The target is damage-inducible protein CinA from Actinomycetaceae, or possibly one domain of it.

Target sequence: MSCEEVSCAELINLLEAHKKTIAVAESLTGGLLAAAFVEVPGASHVFRGGVCTYATDTKHSVLGVSERRLAATGPVDPEVAKQMAMGVRSLMDSDFALSTTGVAGPGPSDGHPAGTVFVACAWNGGSTSRQLNLSGERDQVRAGAVCGALALLSDLLKTELLASAR

Starting nanobody, numbered sequentially along the chain: QVQLVESGGALVQPGGSLRLSCAASGFSISTYAMRWYRQAPGKEREWVAGITPDEGDTSYEDSVEGRFTISRDDARNTVYLQMNSLKPEDTAVYYCAAVDVRTRTYEPSYWGQGTQVTVSS

Predicted starting complex, target first:
């Protein structure tokens, strides 16, 4: 129950209350994560923007993901996801950033089965990634990846915004 | 003539070890990332491990991390996969692949023919 557990409006309210901003870097979600933020009235107070680095090489050229890492692992990789988030955080000058990369399907890609997704978050304290193993058709995987990214952010904000108040 | 040739595949018992080699000819691996893939019967080919050029940073699929080690010897133009604590689910044909970072496609430019690893009691 990924999307019903996490409200993007609640995340936006929490970020705004703490005067924090966020940006996104998307691959398989293709803009759906950005749209989830933009759909919320008042998103402009916290949402800085995002990029869709869909082609593998644009992860390097736009976000500075290591070419050598991309060559060793391809785009579906936890370190690639973390570097995407770090890159867009810098590009958009945000406090937090989220990223998504993975295999939406149909069928496997990049040596991984459909539904293999990495989401990541970057902030001033570092970065973290989470692997998702999603089921369903292409649209369900892409939607699940959005929900998984928002869930990662929710877990992080509970910790980091309490810590940032110190 | 560009070629990648895997060797070292064998039948082993669970818990055993194998070392796969992938010898390159017709090009230098020094500027290439090298990857191992495997394909079990009736399944899609899966990425197993990768190693960057130069620095030799490594990455592994979750199920093999801690058991498999990828390494490279650029002077001998060869990449290796040391496989320890082998399990029946590691049974597959193992392929090495070379990825030219300079072309920025990040798709393998060259593939080997594969070597069979069978883990069975």
């Amino acid at each position: 129950m990924s999307c019903e557990e996490v409200s993007c409006a609640e995340l936006i309210n929490l970020l705004e209350a703490h005067k924090k901003t966020i940006a996104v870097a998307e691959s398989l979600t293709g803009g759906l994560l950005a749209a989830a933020f933009v759909e919320v009235p008042g998103a402009s107070h916290v949402f800085r923007g995002g990029v869709c680095t869909y082609a593998t090489d644009t992860k390097h050229s736009v976000l500075g993901v290591s070419e050598r890492r991309l060559a060793a692992t391809g785009p579906v990789d936890p370190e690639v996801a973390k570097q995407m988030a770090m890159g867009v955080r810098s590009l958009m000058d945000s406090d937090f950033a989220l990223s998504t990369t993975g295999v939406a399907g149909p069928g496997p890609s990049d040596g991984h089965p459909a539904g293999t997704v990495f989401v990541a978050c970057a902030w001033n304290g570092g970065s973290t990634s989470r692997q998702l193993n999603l089921s369903g058709e292409r649209d369900q995987v892409r939607a699940g990846a959005v929900c998984g990214a928002l869930a990662l952010l929710s877990d992080l904000l509970k910790t980091e915004l309490l810590a940032s108040a110190r | 003539q560009v070629q990648l040739v895997e060797s070292g595949g064998a039948l082993v018992q669970p818990g055993g070890s194998l070392r796969l080699s992938c010898a390159a000819s017709g090009f230098s691996i020094s500027t290439y990332a090298m990857r191992w893939y495997r394909q079990a019967p009736g399944k899609e080919r899966e990425w197993v491990a990768g190693i960057t050029p130069d620095e030799g940073d490594t990455s592994y699929e979750d199920s093999v991390e801690g058991r498999f080690t990828i390494s490279r010897d650029d002077a001998r133009n060869t990449v290796y996969l040391q496989m320890n604590s082998l399990k029946p689910e590691d049974t597959a044909v193992y392929y090495c692949a070379a990825v030219d970072v300079r072309t920025r496609t990040y798709e393998p430019s060259y593939w080997g023919q594969g070597t069979q690893v069978t883990v069975s009691s």

All structures and effects on binding described here are computed predictions, not laboratory measurements.

The first design carries the binder mutations S59→T and V99→Y. In the starting nanobody, S59 in CDR2 hydrogen-bonds to target R69, and V99 in CDR3 rests against target A71. The predicted consequence of the pair is greatly weakened binding. No reliable binding pose emerges. A tyrosine may be too large for the space beside A71, but the two effects cannot be separated. The starting nanobody remains the parent, the best design so far and the one on which the next is built.

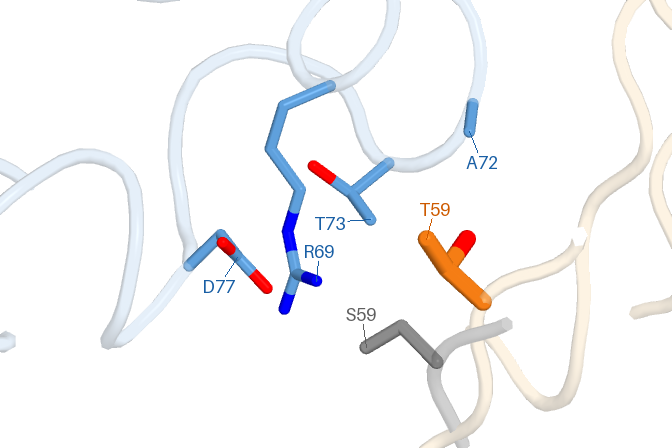
Binder S59→T near target R69, A72, T73 and D77, with the old side chain in gray, the new one in orange and target residues in blue. Throughout, dashed lines are the polar contacts of just the one model drawn; a bond that most other predictions lack is treated as absent in the text.

The next design combines G50→Y in CDR2 with R104→H in CDR3. G50 grazes target A72, while R104 lies against target D57. On this prediction, the mutations would make binding much weaker. The binder cannot be placed with confidence, possibly because a ring does not fit where glycine approaches the target helix, although loss of the arginine may also contribute. Neither mutation is kept.

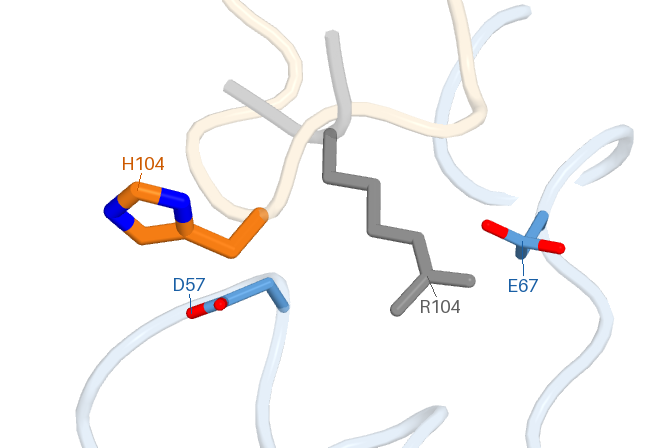
Binder R104→H, superimposed on the parent's pose, with target D57 and E67.

A33→L enlarges a CDR1 residue that sits against target A71 and A72. The modelled complex is likely far looser than with the parent, and A33 stays. The pose is uncertain, but the close approach of these alanines in the parent suggests room for a methyl group and little more.

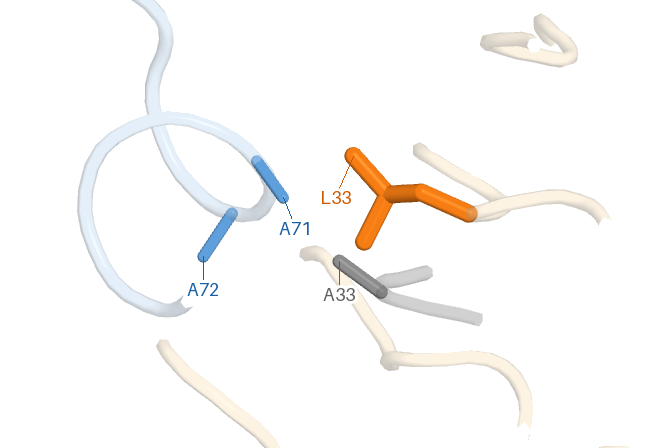
Binder A33→L beside target A71 and A72.

R35→Y and Y106→E are made together. R35 in CDR1 hydrogen-bonds to the backbone of target L70, A71 and A72. Y106 in CDR3 lies across target T56, D57, E67, L70 and A71, and hydrogen-bonds to E67. The expected consequence is severely weakened binding, so the parent is unchanged. No dependable pose is found. Tyrosine probably cannot reproduce the arginine's hydrogen bonds, and glutamate would bring negative charge toward target D57 and E67; either could explain the loss.

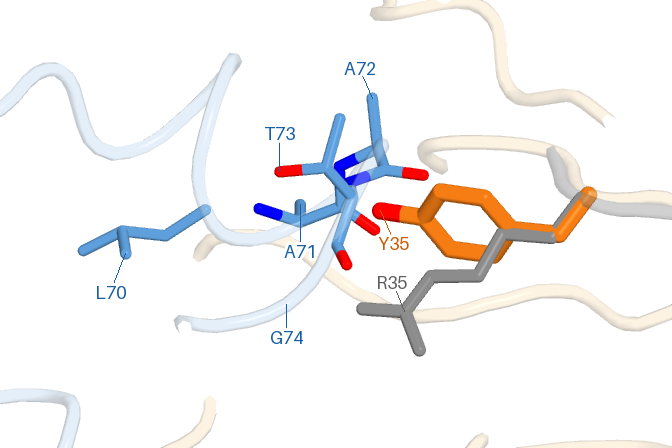
Binder R35→Y, overlaid on the parent's pose, with target L70, A71, A72, T73 and G74.

Another design pairs P53→F in CDR2 with T105→D in CDR3. The backbone of P53 hydrogen-bonds to target R68, whereas T105 has no consistent contact. As predicted here, binding would be about the same, and the parent is retained. F53 packs against R68, D105 brushes target T56, and binder E107 comes near the like-charged target D110. The new packing may roughly offset the lost hydrogen bond and any repulsion.

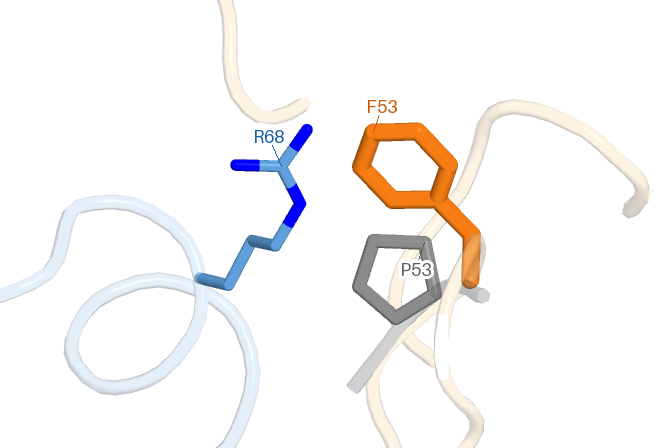
Binder P53→F next to target R68.

R35→N changes only the arginine that bonds to the backbone of target L70, A71 and A72. The predicted complex is much looser than the parent's, and R35 is kept. N35 makes only glancing contact with target A71, A72 and T73. Backbone carbonyls at the end of a helix suit a long, positively charged hydrogen-bond donor, and asparagine is probably too short to serve them, besides lacking the charge.

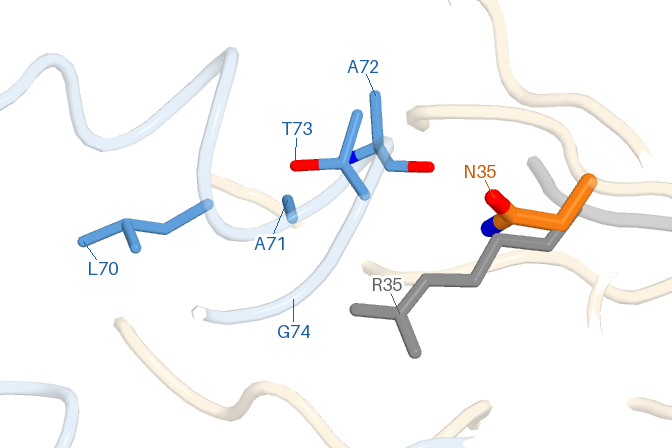
Binder R35→N with target L70, A71, A72, T73 and G74.

A33→D and P53→V alter the alanine facing target A71 and A72 and the proline whose backbone bonds to target R68. The computed consequence is a large loss of binding, and both are set aside. The binder has no well-defined placement. As with leucine, a larger residue at position 33 may crowd the helix, here with the added cost of burying a charge, though a contribution from V53 cannot be excluded.

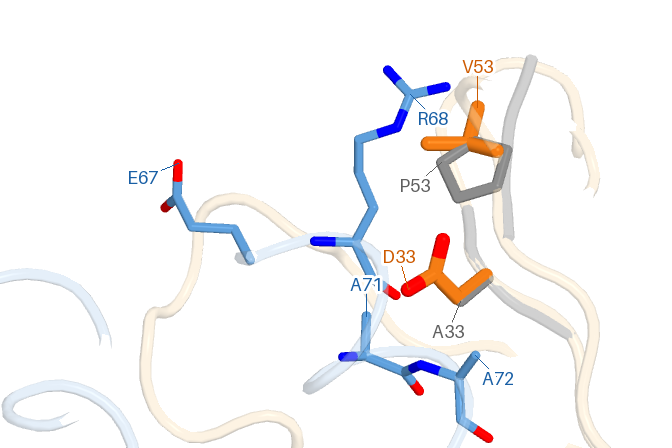
Binder A33→D and P53→V, superimposed on the parent's pose, with target E67, R68, A71 and A72.

D54→Y and S59→L both fall in CDR2, where D54 forms a salt bridge with target R68 and S59 hydrogen-bonds to target R69. On this prediction, the pair would make binding weaker, so the parent stands. Y54 has no lasting contact, and binder P53 loses its bond to R68. L59 packs against target R68, R69 and A72, binder R35 reaches target T73, and binder R104 gains a backbone hydrogen bond with target D57. These additions apparently do not make up for the polar contacts lost with the two target arginines.

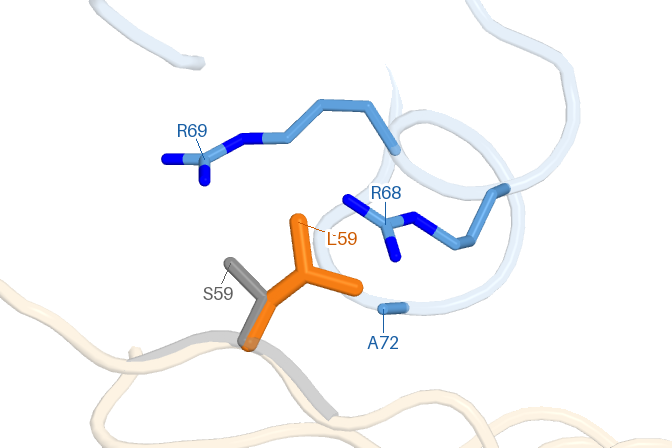
Binder S59→L with target R68, R69 and A72, the parent overlaid on the new pose.

E55→H replaces a CDR2 glutamate that only skims target R68. The modelled complex is likely about as tight as with the parent, and the mutation is not adopted. H55 makes no persistent contact, which suggests that this position contributes little despite lying near the arginine.

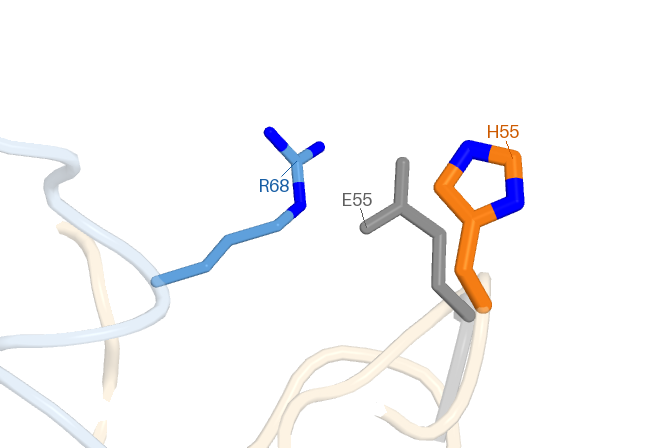
Binder E55→H near target R68.

P53→D and D54→E change neighbouring residues that engage target R68, through a backbone hydrogen bond and a salt bridge respectively. The predicted consequence is strengthened binding, and this design becomes the parent. D53 and E54 both pack against R68 and form salt bridges with it, while binder V101 gains contact with target E67. A second carboxylate beside the arginine's positive charge is a plausible source of the gain, although this design does not isolate it.

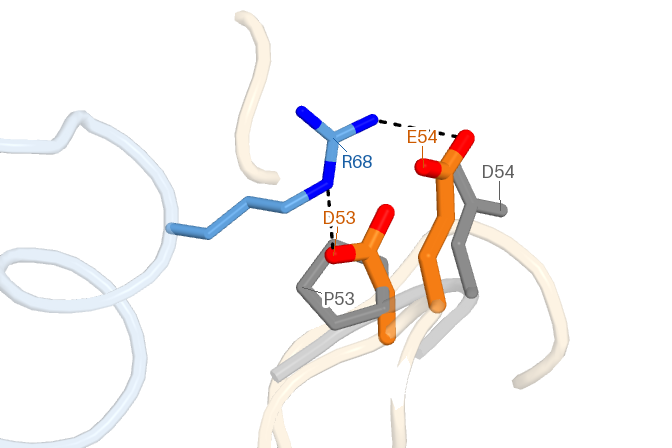
Binder P53→D and D54→E with target R68.

On the new parent, E54→W is combined with Y106→I. E54 is salt-bridged to target R68, and Y106 covers target T56, D57, L70 and A71 while packing against and hydrogen-bonding to E67. By this prediction, the mutations would make binding far weaker, and neither is carried forward. W54 still touches R68 but cannot form the salt bridge. I106 keeps the tyrosine's other neighbours but loses E67 entirely. Both losses may matter, since each removes a polar partner from a charged target residue.

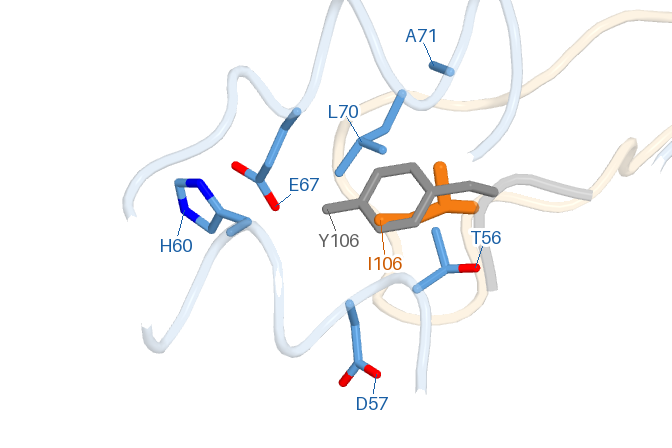
Binder Y106→I among target T56, D57, H60, E67, L70 and A71.

E54→D shortens the side chain bridging to target R68, and the accompanying R102→S replaces a CDR3 residue with no regular target contact. The complex is predicted to be tighter than with the parent, and both mutations are carried forward. D54 keeps the packing and salt bridge, and S102 likewise has no regular contact, so the contacts do not explain the gain. Aspartate may position its charge better, or removing the arginine may help indirectly.

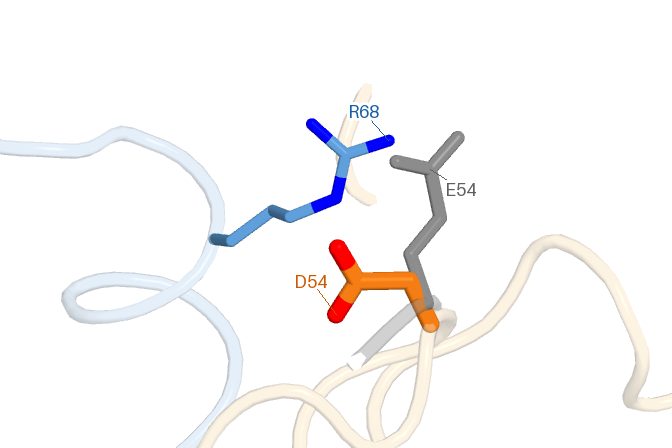
Binder E54→D beside target R68.

D53→F and T105→D replace an aspartate salt-bridged to target R68 and a threonine that now lightly touches target T56. The expected consequence is weakened binding, and the parent is retained. F53 packs against R68 without a salt bridge, D105 remains marginal, and binder R104 gains a backbone hydrogen bond with target D57. The same residues made little difference when the parent had proline at position 53, so the cost here probably reflects the loss of aspartate.

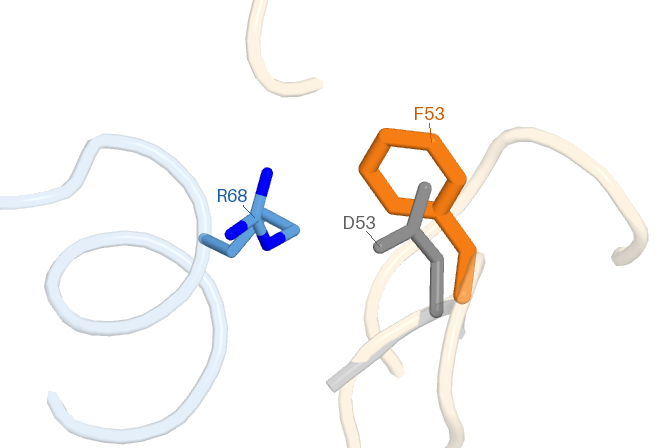
Binder D53→F beside target R68.

D54→E is next paired with E107→G in CDR3. D54 bridges to target R68, while E107 has no stable contact with the target. On this prediction, the pair would make binding weaker, and it is not kept. E54 preserves the salt bridge and G107 makes no stable contact, but binder S59 loses its hydrogen bond to target R69. The result fits a preference for aspartate over glutamate at position 54, though a glycine could also loosen CDR3.

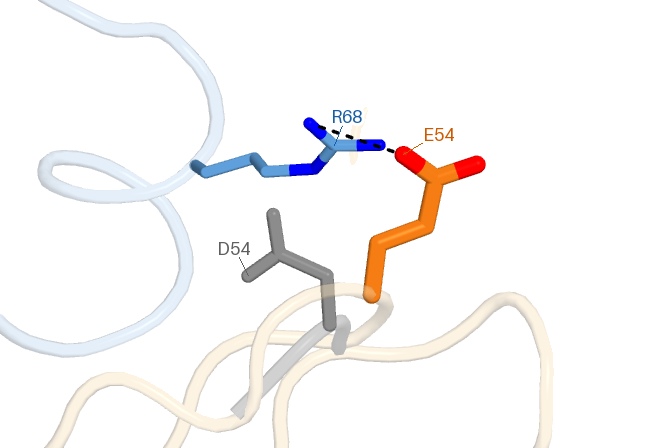
Binder D54→E with target R68.

D53→P, made alone, returns the starting proline in place of an aspartate that bridges to target R68. The modelled complex is likely far looser than with the parent, so D53 stays. P53 touches R68 without pairing with its charge, and binder V101 loses contact with target E67. This design isolates position 53 and supports the inference that its salt bridge contributes substantially.

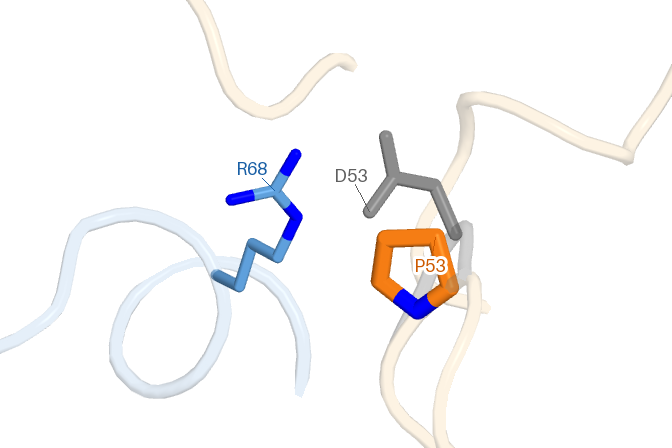
Binder D53→P with target R68.

S59→G removes the side chain that hydrogen-bonds to target R69. The computed consequence is strengthened binding, and this design becomes the parent. G59 only brushes target R69 and T73, but binder D57 now packs against R69 and the backbone of binder T58 hydrogen-bonds to it. Binder V101 also gains contact with target A71. Glycine may let R69 settle against this stretch of CDR2, which would fit the poorer predictions for designs containing the bulkier threonine or leucine here.

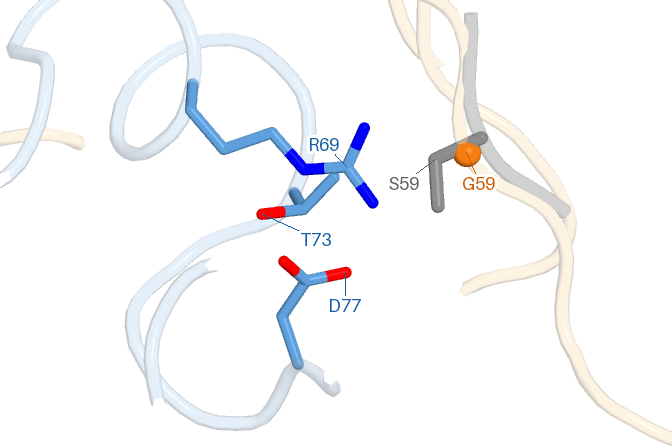
Binder S59→G near target R69, T73 and D77.

D54→W and V101→W replace an aspartate bridging to target R68 and a CDR3 valine lying against target E67 and A71. On this prediction, binding would be essentially no different, and the parent is kept. W54 hardly reaches R68, W101 packs against E67 and R68, and binder D57 loses its packing with target R69. The broad ring at position 101 may compensate for these losses, or the salt bridge from position 54 may be dispensable while D53 is present.

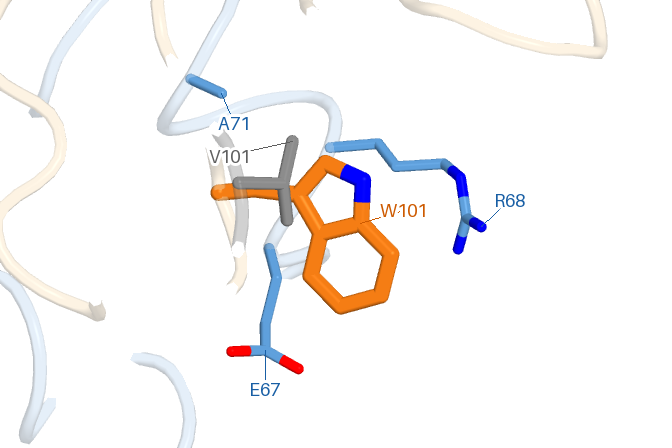
Binder V101→W with target E67, R68 and A71.

The best design overall carries P53→D, S59→G and R102→S, with position 54 back at its original aspartate. It is predicted to bind far better than the starting nanobody, and its interface is modelled with confidence.

Final sequence: QVQLVESGGALVQPGGSLRLSCAASGFSISTYAMRWYRQAPGKEREWVAGITDDEGDTGYEDSVEGRFTISRDDARNTVYLQMNSLKPEDTAVYYCAAVDVSTRTYEPSYWGQGTQVTVSS

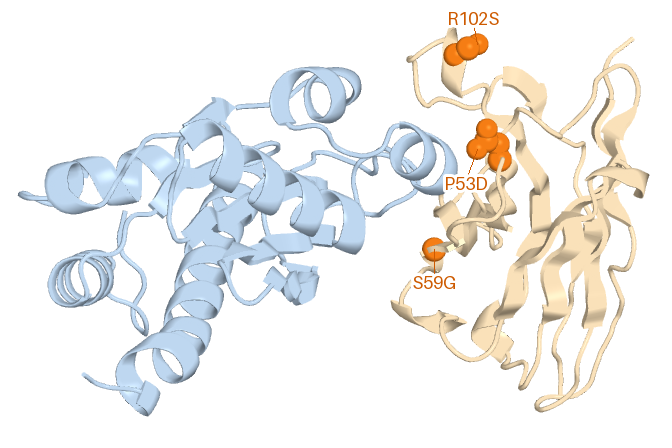
The whole final complex, with the target in pale blue, the binder in pale orange and the side chains that differ from the start as orange spheres.

The predictions favor a binder that fits closely around the target helix from E67 to T73 and offers acidic CDR2 residues to its arginines. Binder D53 and D54 form salt bridges with target R68, with T52 packed alongside, and the evidence is strongest for D53. Glycine is preferred at position 59, and in the final model target R69 is held by a salt bridge from binder D57 and a hydrogen bond to the T58 backbone. Binder S102 has no demonstrated role of its own.

At the end of the helix, the predictions favor a small residue at binder position 33 and arginine at 35 to bond with the target backbone. In CDR3, they favor keeping Y106, which combines broad packing with a hydrogen bond to target E67, although it is never changed alone. Binder V99 and V101 cover target A71, and R104 forms a salt bridge with E67 in the final model. The framework adds contacts whose importance is untested: binder W47 meets target A72, T73, G111 and H112, and binder E44 meets target P108.

The changes most clearly disfavored are added bulk at binder position 33, a short neutral side chain at 35 and loss of the carboxylate at 53. Large rings at positions 50 and 99, larger residues at 59 and replacement of Y106 also accompany weaker predicted binding, but only in paired mutations, so their individual costs remain uncertain.